# A helical minibinder against mitochondrial RIM1

The target was the mitochondrial single-stranded DNA-binding protein RIM1 from Wickerhamomyces: MLRSSVFSGLRTSARSFSSSPVSRASSYASTTFIGRVGQDLQETEASSGRKYLRYNIAVQQRKDLPVNWFPIMVFNEQQVSFMTQYIKKGAMVHVEALPEAQTLEGEDGSRQFRVSFIQKSVNLLSNPNSSEGAQ

The starting binder had 89 residues: SYEEEFKDIARDRAKEYVKKGMSPRSATFEAIELLSAFARYVLDELEEEAEEGDEEVAEEIEELAEFYEDYKANMKKKAKKFYKKYKNQ

Predicted starting complex, target first:
């Protein structure tokens, strides 16, 4: 049975052992985003006290094409704190995320595929206020 | 337990979605999706720790992976069960 502390913090051990029972990453997917934060960031706090964040990143590779919006989920509490304090709507960010594909069943039996993105890292490249003030 | 923490997060989100006009069924489905994504995140973090050889972490990974796969494969059933409990509160 997993302990509840697994969600509050991750453990590190000096012991060495076989990792055979652990799922090894023989396959792996990662997604890189360089884009703008699409909303003011507000953390969500569960009744347990855990903080997380959901936001959208806007990516436009060409000015003559529509903006692509990608939903990002942030569960690293240090990143949530950093982002809500320092990253404003419209900020340019570099984000690495894990894509997670899900199959949802509609009421009529149809199948819908959805991909969500779980943030692993974020780097602030520029804030609009900072850029506006400098220019 | 992590399951209880997941359920707390999911319940809070489902209530928020209903307040914003989403149907209770859709709201619980979205909340269970969030729970699945969080489990996936914790799994990935634990797998990084397991590369350092922690035997206890490897066991937690196995248990969490079973939880994650069960919810991912059965999201509709899990959402219906969760909604029934939420509705009665």
């Amino acid at each position: 049975m997993l302990r509840s502390s697994v969600f509050s913090g991750l453990r590190t051990s000096a012991r060495s052992f076989s990792s055979s029972p652990v799922s090894r990453a023989s396959s792996y997917a990662s997604t890189t985003f360089i884009g703008r934060v699409g909303q003011d960031l507000q953390e969500t706090e569960a009744s347990s006290g855990r903080k997380y964040l959901r936001y959208n990143i806007a990516v436009q590779q060409r000015k003559d094409l529509p903006v692509n919006w990608f939903p990002i989920m942030v569960f690293n509490e240090q990143q949530v704190s950093f982002m809500t304090q320092y990253i404003k709507k419209g900020a340019m960010v570099h984000v690495e995320a894990l894509p997670e594909a899900q199959t949802l069943e509609g009421e009529d039996g149809s199948r819908q595929f959805r991909v969500s993105f779980i943030q692993k890292s974020v780097n602030l490249l520029s804030n609009p206020n900072s850029s506006e003030g400098a220019q | 337990s992590y399951e209880e923490e997941f359920k707390d997060i999911a319940r809070d989100r489902a209530k928020e979605y209903v307040k914003k006009g989403m149907s209770p069924r859709s709201a619980t489905f979205e909340a269970i999706e969030l729970l699945s994504a969080f489990a996936r995140y914790v799994l990935d973090e634990l797998e990084e720790e397991a590369e350092e050889g922690d035997e206890e972490v490897a066991e937690e990974i196995e248990e969490l992976a079973e939880f994650y796969e069960d919810y991912k494969a059965n999201m509709k059933k899990k959402a219906k069960k969760f909604y029934k409990k939420y509705k009665n509160q």

The site lay mainly on the target's strands, where hydrophobic M73, F75, L104 and I118 were accompanied by Y52, basic R50, R54, R114 and K120, and acidic E100. The binder's second helix supplied most of the contacts, supported by the first and third. All structures and binding outcomes here were computed predictions, not measurements. Each mutant was compared with the template, the best design up to that point.

## 1. R13E

Binder R13, in helix 1, only grazed target T44 and Y52. Carrying R13E, the complex was predicted to be more stable, and this mutant became the template. In a shifted pose, the glutamate packed against target A46 and hydrogen-bonded to the S47 backbone. A negative charge probably suited a region bordered by target R50 and R54.

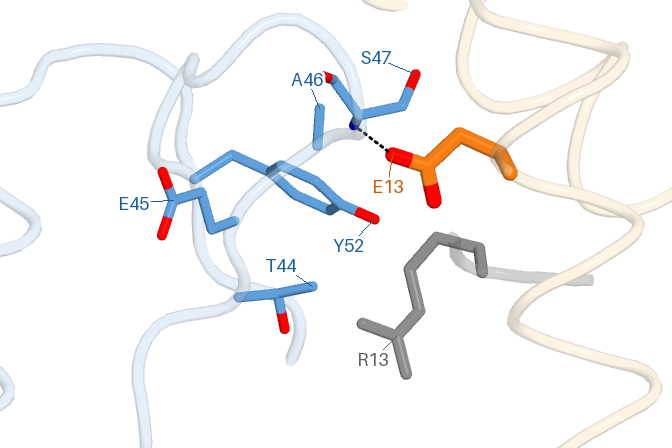
R13E near target T44, A46, S47 and Y52, with the old side chain gray, the new one orange and target residues blue. The close-ups each come from a single predicted structure, whose polar contacts are dashed; a bond that most other predictions lack is treated as absent in the text.

## 2. E13K

This change replaced the glutamate that contacted target A46 and S47. Grafting E13K onto the template loosened its predicted grip. The pose moved, and lysine lost both contacts, merely brushing target Y52. The returning positive charge was a likely cause.

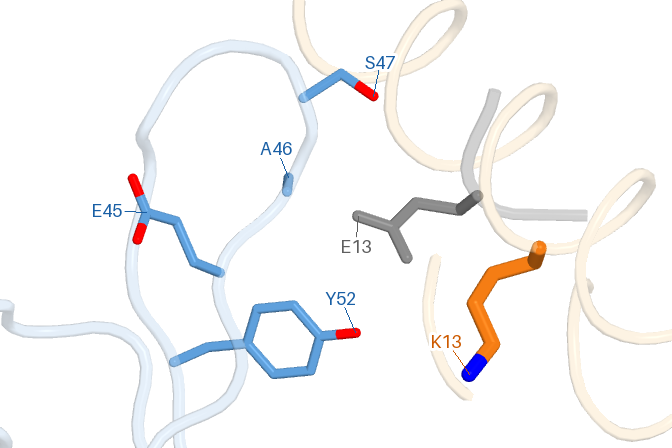
E13K beside target A46, S47 and Y52.

## 3. D12S

Binder D12, in helix 1, packed against target S47 and hydrogen-bonded to it. After D12S, the binder was expected to bind much as before, so the template stood. Serine reached target A46 and the E45 backbone in a shifted pose, while binder R25 and D44 gained salt bridges. These contacts may have offset the loss.

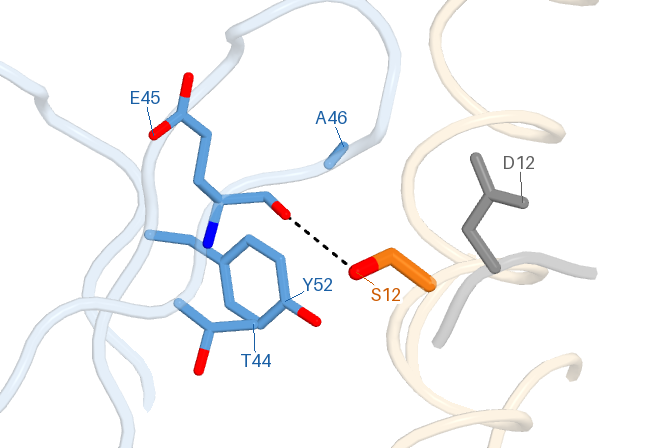
D12S near target E45 and A46, with the old binder laid onto the new pose.

## 4. I9F+K87L

Binder I9, in helix 1, had only slight contact with target S47, and K87, in helix 3, had no steady partner. The predicted effect of I9F+K87L on binding was favorable, and both changes entered the template. The pose shifted, with F9 resting against target A46, R50 and Y52 and L87 still unengaged. The ring's broader packing was a plausible explanation, although neither change was tested alone.

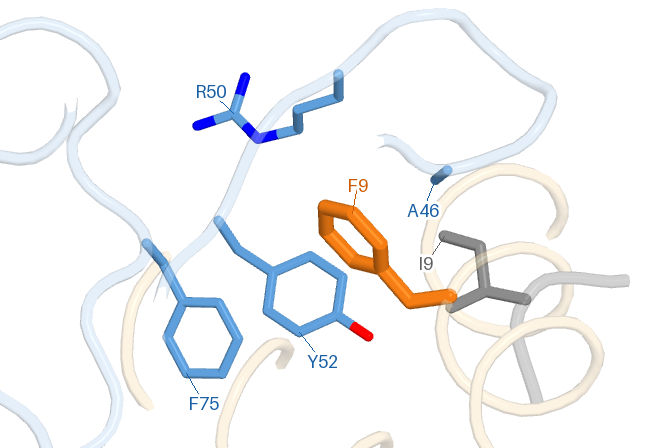
I9F among target A46, R50 and Y52, with the old binder laid onto the new pose.

## 5. F29N

Binder F29, in helix 2, lay against target L104. The F29N mutant's modelled binding was judged better, and it became the template. Asparagine kept the L104 contact and added a hydrogen bond to the target E105 backbone. Binder S23 and S26 gained hydrogen bonds to target E107, and E33 one to Q102, though some packing was lost elsewhere. A smaller, polar residue apparently suited the exposed backbone of this strand.

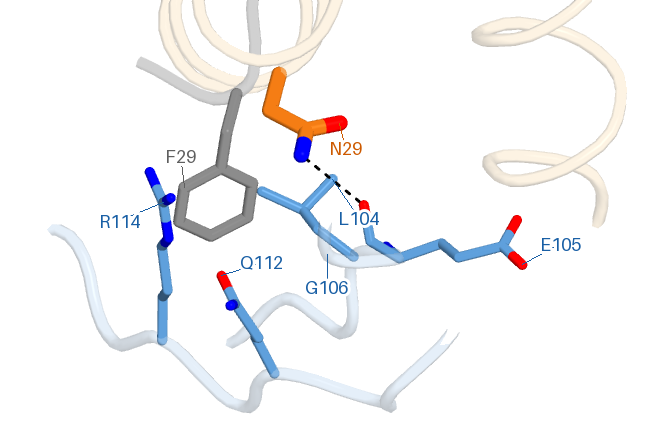
F29N beside target L104, E105 and G106.

## 6. E51A

Binder E51, in helix 2, had no lasting target contact. With E51A, the modelled complex appeared about as stable as the template, which was retained. Alanine found no partner either, consistent with a position outside the interface.

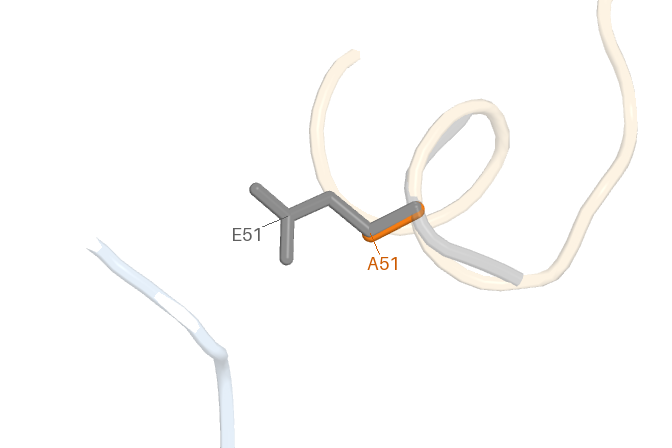
E51A, with the old binder laid onto the new pose and no target residue close enough to draw.

## 7. A37V

Binder A37, in helix 2, nestled against target M73, F75 and I118, and its backbone hydrogen-bonded to E100. Introducing A37V weakened the predicted hold on the target. Valine touched all four residues, but the pose shifted and the hydrogen bond disappeared. Although binder R40 gained a salt bridge to E100, the branched side chain probably kept the helix from seating as closely.

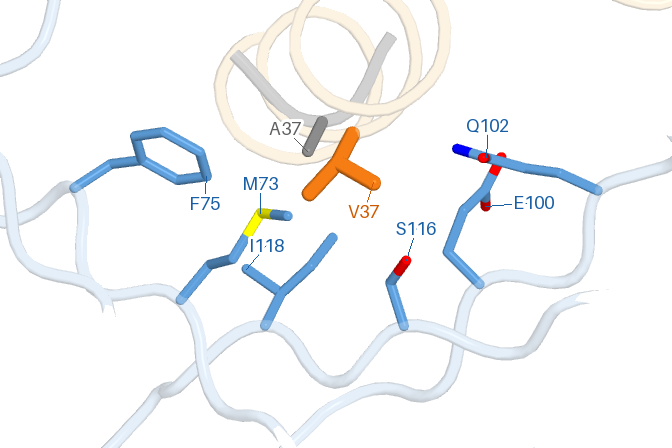
A37V against target M73, F75, E100 and I118.

## 8. E33V

Binder E33, in helix 2, packed against target M73 and Q102, formed a salt bridge with R114, and hydrogen-bonded to S116 and, through its backbone, Q102. After E33V, predicted binding was essentially unchanged, and the template stood. Valine simply packed against target Q102 and L104. The polar network may have been worth little more than the cost of stripping water from a charge.

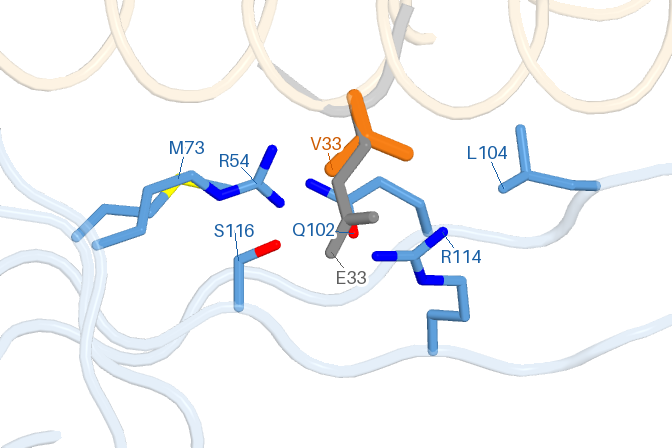
E33V among target Q102, L104, R114 and S116.

## 9. I32K+E33V

Here the replacement of E33, with its polar network, was paired with a change at binder I32, which skimmed target L104. The predicted effect of I32K+E33V was unfavorable. K32 packed against target L104, and V33 against L104 and R114. Since E33V alone was neutral, the lysine or its pairing with valine seemed responsible, perhaps by adding positive charge just as R114 lost an acidic partner.

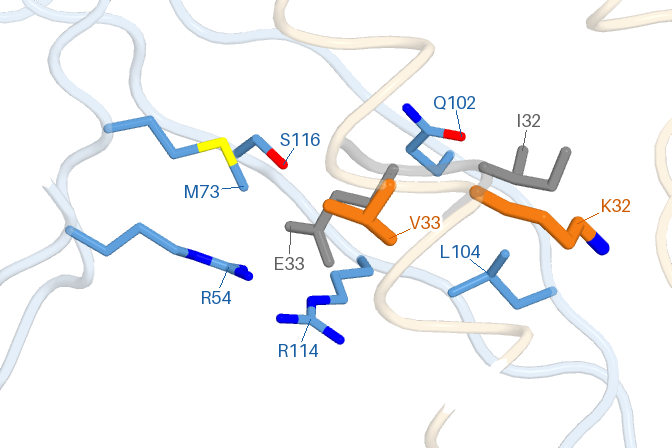
I32K+E33V near target Q102, L104 and R114.

## 10. A37I+Y41V

Binder A37 sat on the target's M73, F75 and I118 patch, and Y41, one turn along, contacted F75, N76 and I118. The A37I+Y41V mutant was predicted to bind far worse than the template. I37 stayed on the patch without the backbone bond to target E100, V41 no longer reached N76, and binder S26 and S36 lost hydrogen bonds. Crowding at 37 would agree with A37V, but the missing aromatic ring could also have contributed.

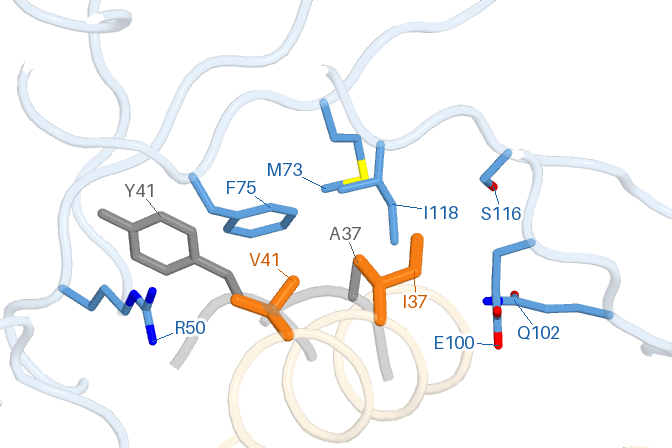
A37I+Y41V facing target M73, F75, E100 and I118.

## 11. E52A

Binder E52, in helix 2, made no persistent contact with the target. The complex carrying E52A was computed to be about as stable as before, and the change was not kept. Alanine was equally unengaged, suggesting that this charge contributed little.

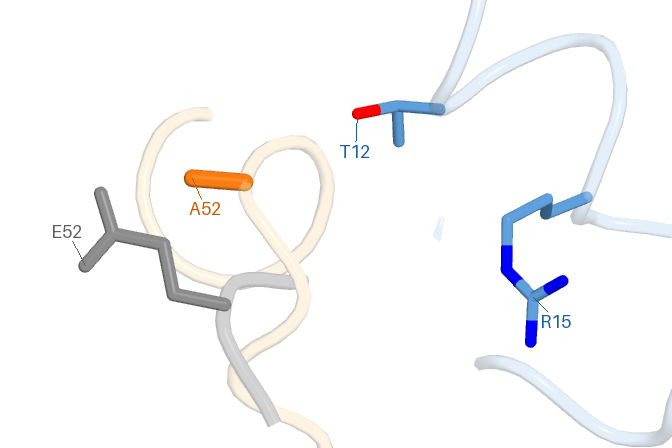
E52A with target T12 and R15.

## 12. N74G

Binder N74, in helix 3, also lacked a steady target partner. Grafting N74G onto the template greatly loosened its predicted grip. Glycine made no contact, yet the pose moved: binder F9 and E13 lost target Y52, and helix 1 formed different contacts around A46 and S47. Local contacts did not explain this, but glycine favors helices poorly and may have unsettled the fold.

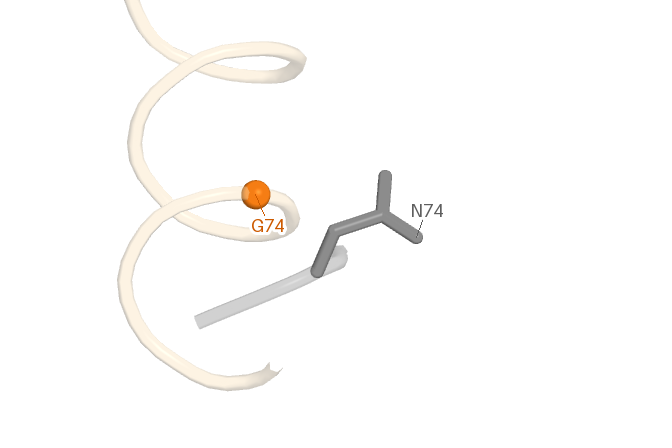
N74G, with the old binder laid onto the new pose and no target residue within drawing range.

## 13. L34Y+E51P

Binder L34, in helix 2, fitted against target Y52, M73 and F75, whereas E51 had no regular partner. After L34Y+E51P, the binder was expected to bind much more loosely. Y34 lost target M73, P51 just reached R15, and the shifted pose lacked the bond from binder A37 to target E100. Tyrosine may have been too bulky, and proline may have distorted the helix where alanine had been tolerated. Their effects could not be separated.

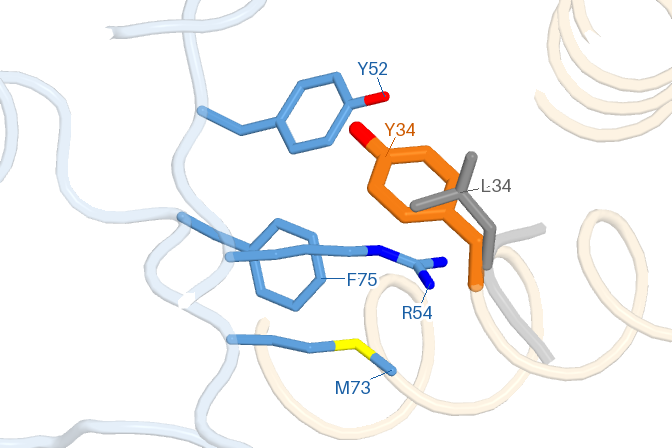
L34Y among target Y52, R54, M73 and F75.

## 14. E13R

In the current template, binder E13 packed against target Y52 and hydrogen-bonded to it. The reversion E13R was unfavorable for predicted binding. Arginine lost these interactions and lay close to target R54. Repulsion between like charges was the likely reason, consistent with the earlier results for arginine and lysine here.

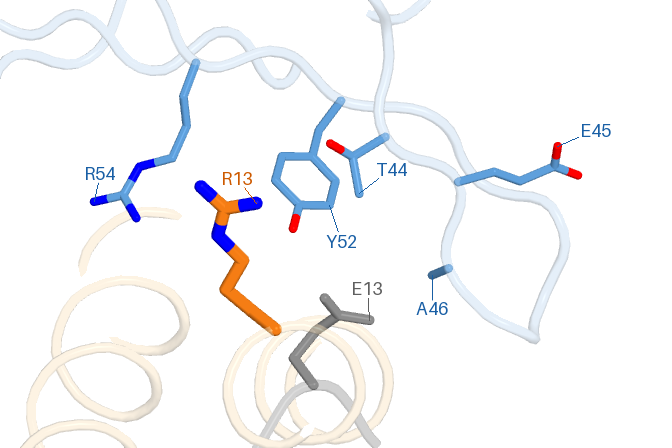
E13R near target Y52 and R54.

## 15. D44Q+E48Y

Binder D44 and E48, in helix 2, both formed salt bridges with target K120, and D44 also packed against L98. The D44Q+E48Y mutant's computed binding was judged worse. Q44 scarcely reached target L98, Y48 had no steady contact, and binder E45 lost its own bridge to K120. Dismantling this acidic cluster probably accounted for the decline, though neither change was isolated.

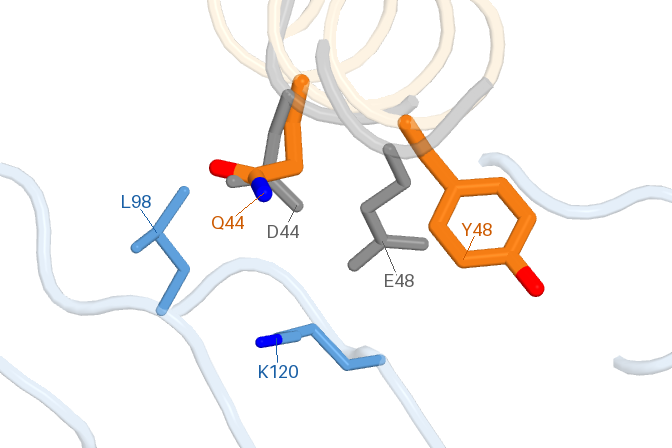
D44Q+E48Y beside target L98 and K120.

## 16. E47V+K72R

Binder E47, in helix 2, had no stable contact, while K72, in helix 3, formed a salt bridge with target E100 and a hydrogen bond to the A101 backbone. Carrying E47V+K72R, the modelled complex appeared as stable as the template, which stayed in place. V47 remained unengaged. In a shifted pose, R72 kept both interactions and added a hydrogen bond to target Q102, but binder E33 lost one to that residue, perhaps an even exchange.

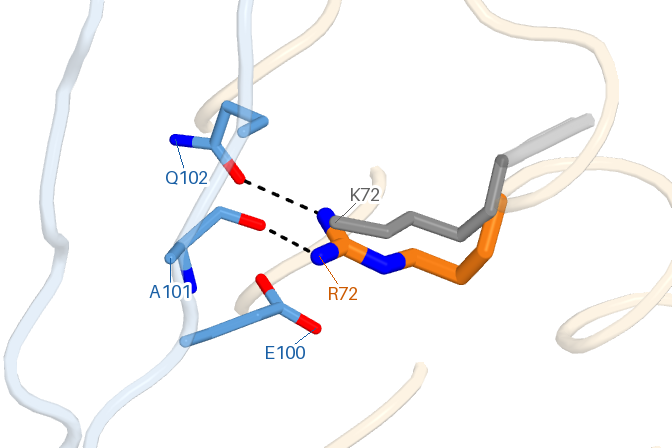
K72R beside target E100, A101 and Q102.

## 17. Y41R+Y68N

Binder Y41 covered target F75, N76 and I118, and Y68, in helix 3, packed against and hydrogen-bonded to E100. Introducing Y41R+Y68N sharply weakened the predicted grip. The mutant could not be placed reliably on the target, so its contacts were unknown. Removing two rings and putting a charge on a hydrophobic patch were plausible causes, with neither change individually to blame on this evidence.

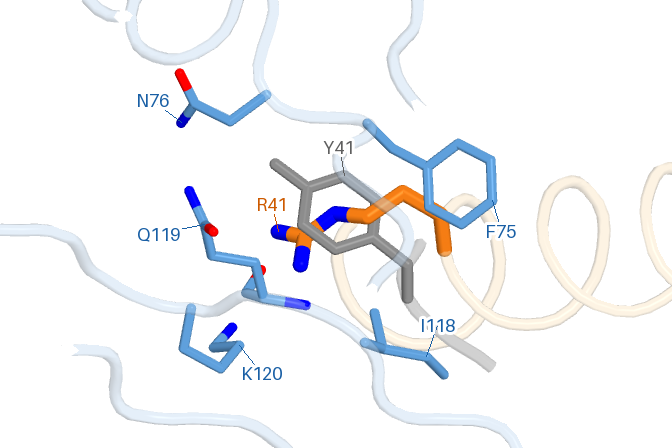
Y41R near target F75, N76 and I118, with the mutant laid onto the earlier design's pose.

## 18. L34W

This time binder L34, lying against target Y52, M73 and F75, was changed alone. After L34W, the binder was predicted to bind more loosely. Tryptophan kept all three contacts and added target R54, but binder A37 lost its backbone bond to E100, as in the L34Y+E51P mutant. A large ring probably propped the helix away from its preferred seat.

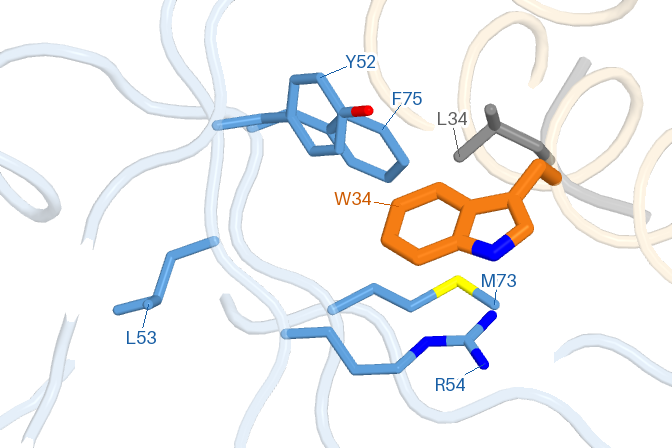
L34W among target Y52, R54, M73 and F75.

## 19. S36H

Binder S36, in helix 2, hydrogen-bonded to target E100. The predicted effect of S36H was neutral, and the template was retained. Histidine packed against target E100 and Q102 and hydrogen-bonded to the latter. As the pose shifted, binder R40 gained a salt bridge to E100, while S23, S26 and A37 lost hydrogen bonds. Gains and losses apparently balanced.

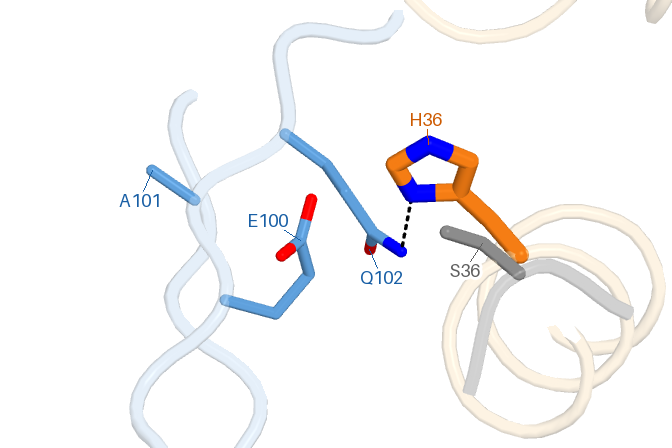
S36H beside target E100, A101 and Q102.

## The final design and what the target favors

The best design came from mutant 5 and carried I9F+R13E+F29N+K87L. It had a confidently modelled interface and was predicted to bind far better than the starting binder.

Final sequence: SYEEEFKDFARDEAKEYVKKGMSPRSATNEAIELLSAFARYVLDELEEEAEEGDEEVAEEIEELAEFYEDYKANMKKKAKKFYKKYLNQ

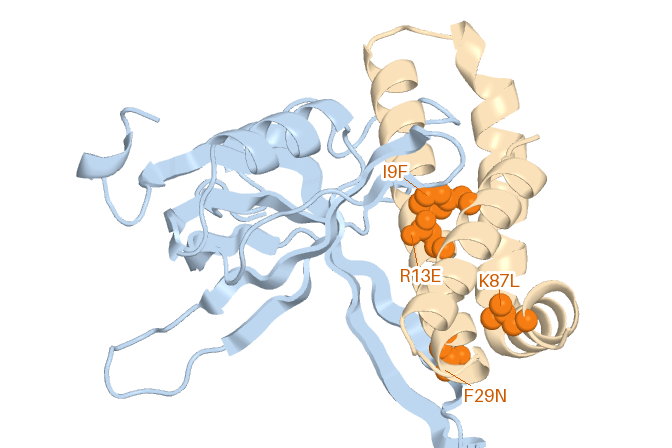
The final complex, with the target pale blue, the binder pale orange and side chains that differ from the start as orange spheres.

The predictions favored a closely seated second helix, with leucine at binder position 34 and alanine at 37 against the target's M73 and F75 patch. Every mutant with a larger residue at either position fared worse, even when it made more contacts. Tyrosines at 41 and 68 appeared worth keeping, although they were only replaced in paired changes.

Around this core, the predictions favored an acid at binder position 13, near target Y52 and R54, and an acidic cluster at 44, 45 and 48 around target K120. Asparagine at 29 suited the target's E105 backbone, and phenylalanine at 9, introduced together with K87L, offered packing against A46 and Y52. Binder positions 12, 33, 36, 51 and 52 each tolerated the single change tried, and either basic residue at 72 could engage target E100.

The features to avoid were positive charge at 13, extra bulk at 34 or 37, and loss of the acids facing K120. Glycine, and possibly proline, within the helices also appeared costly, even at positions with no steady contact with the target.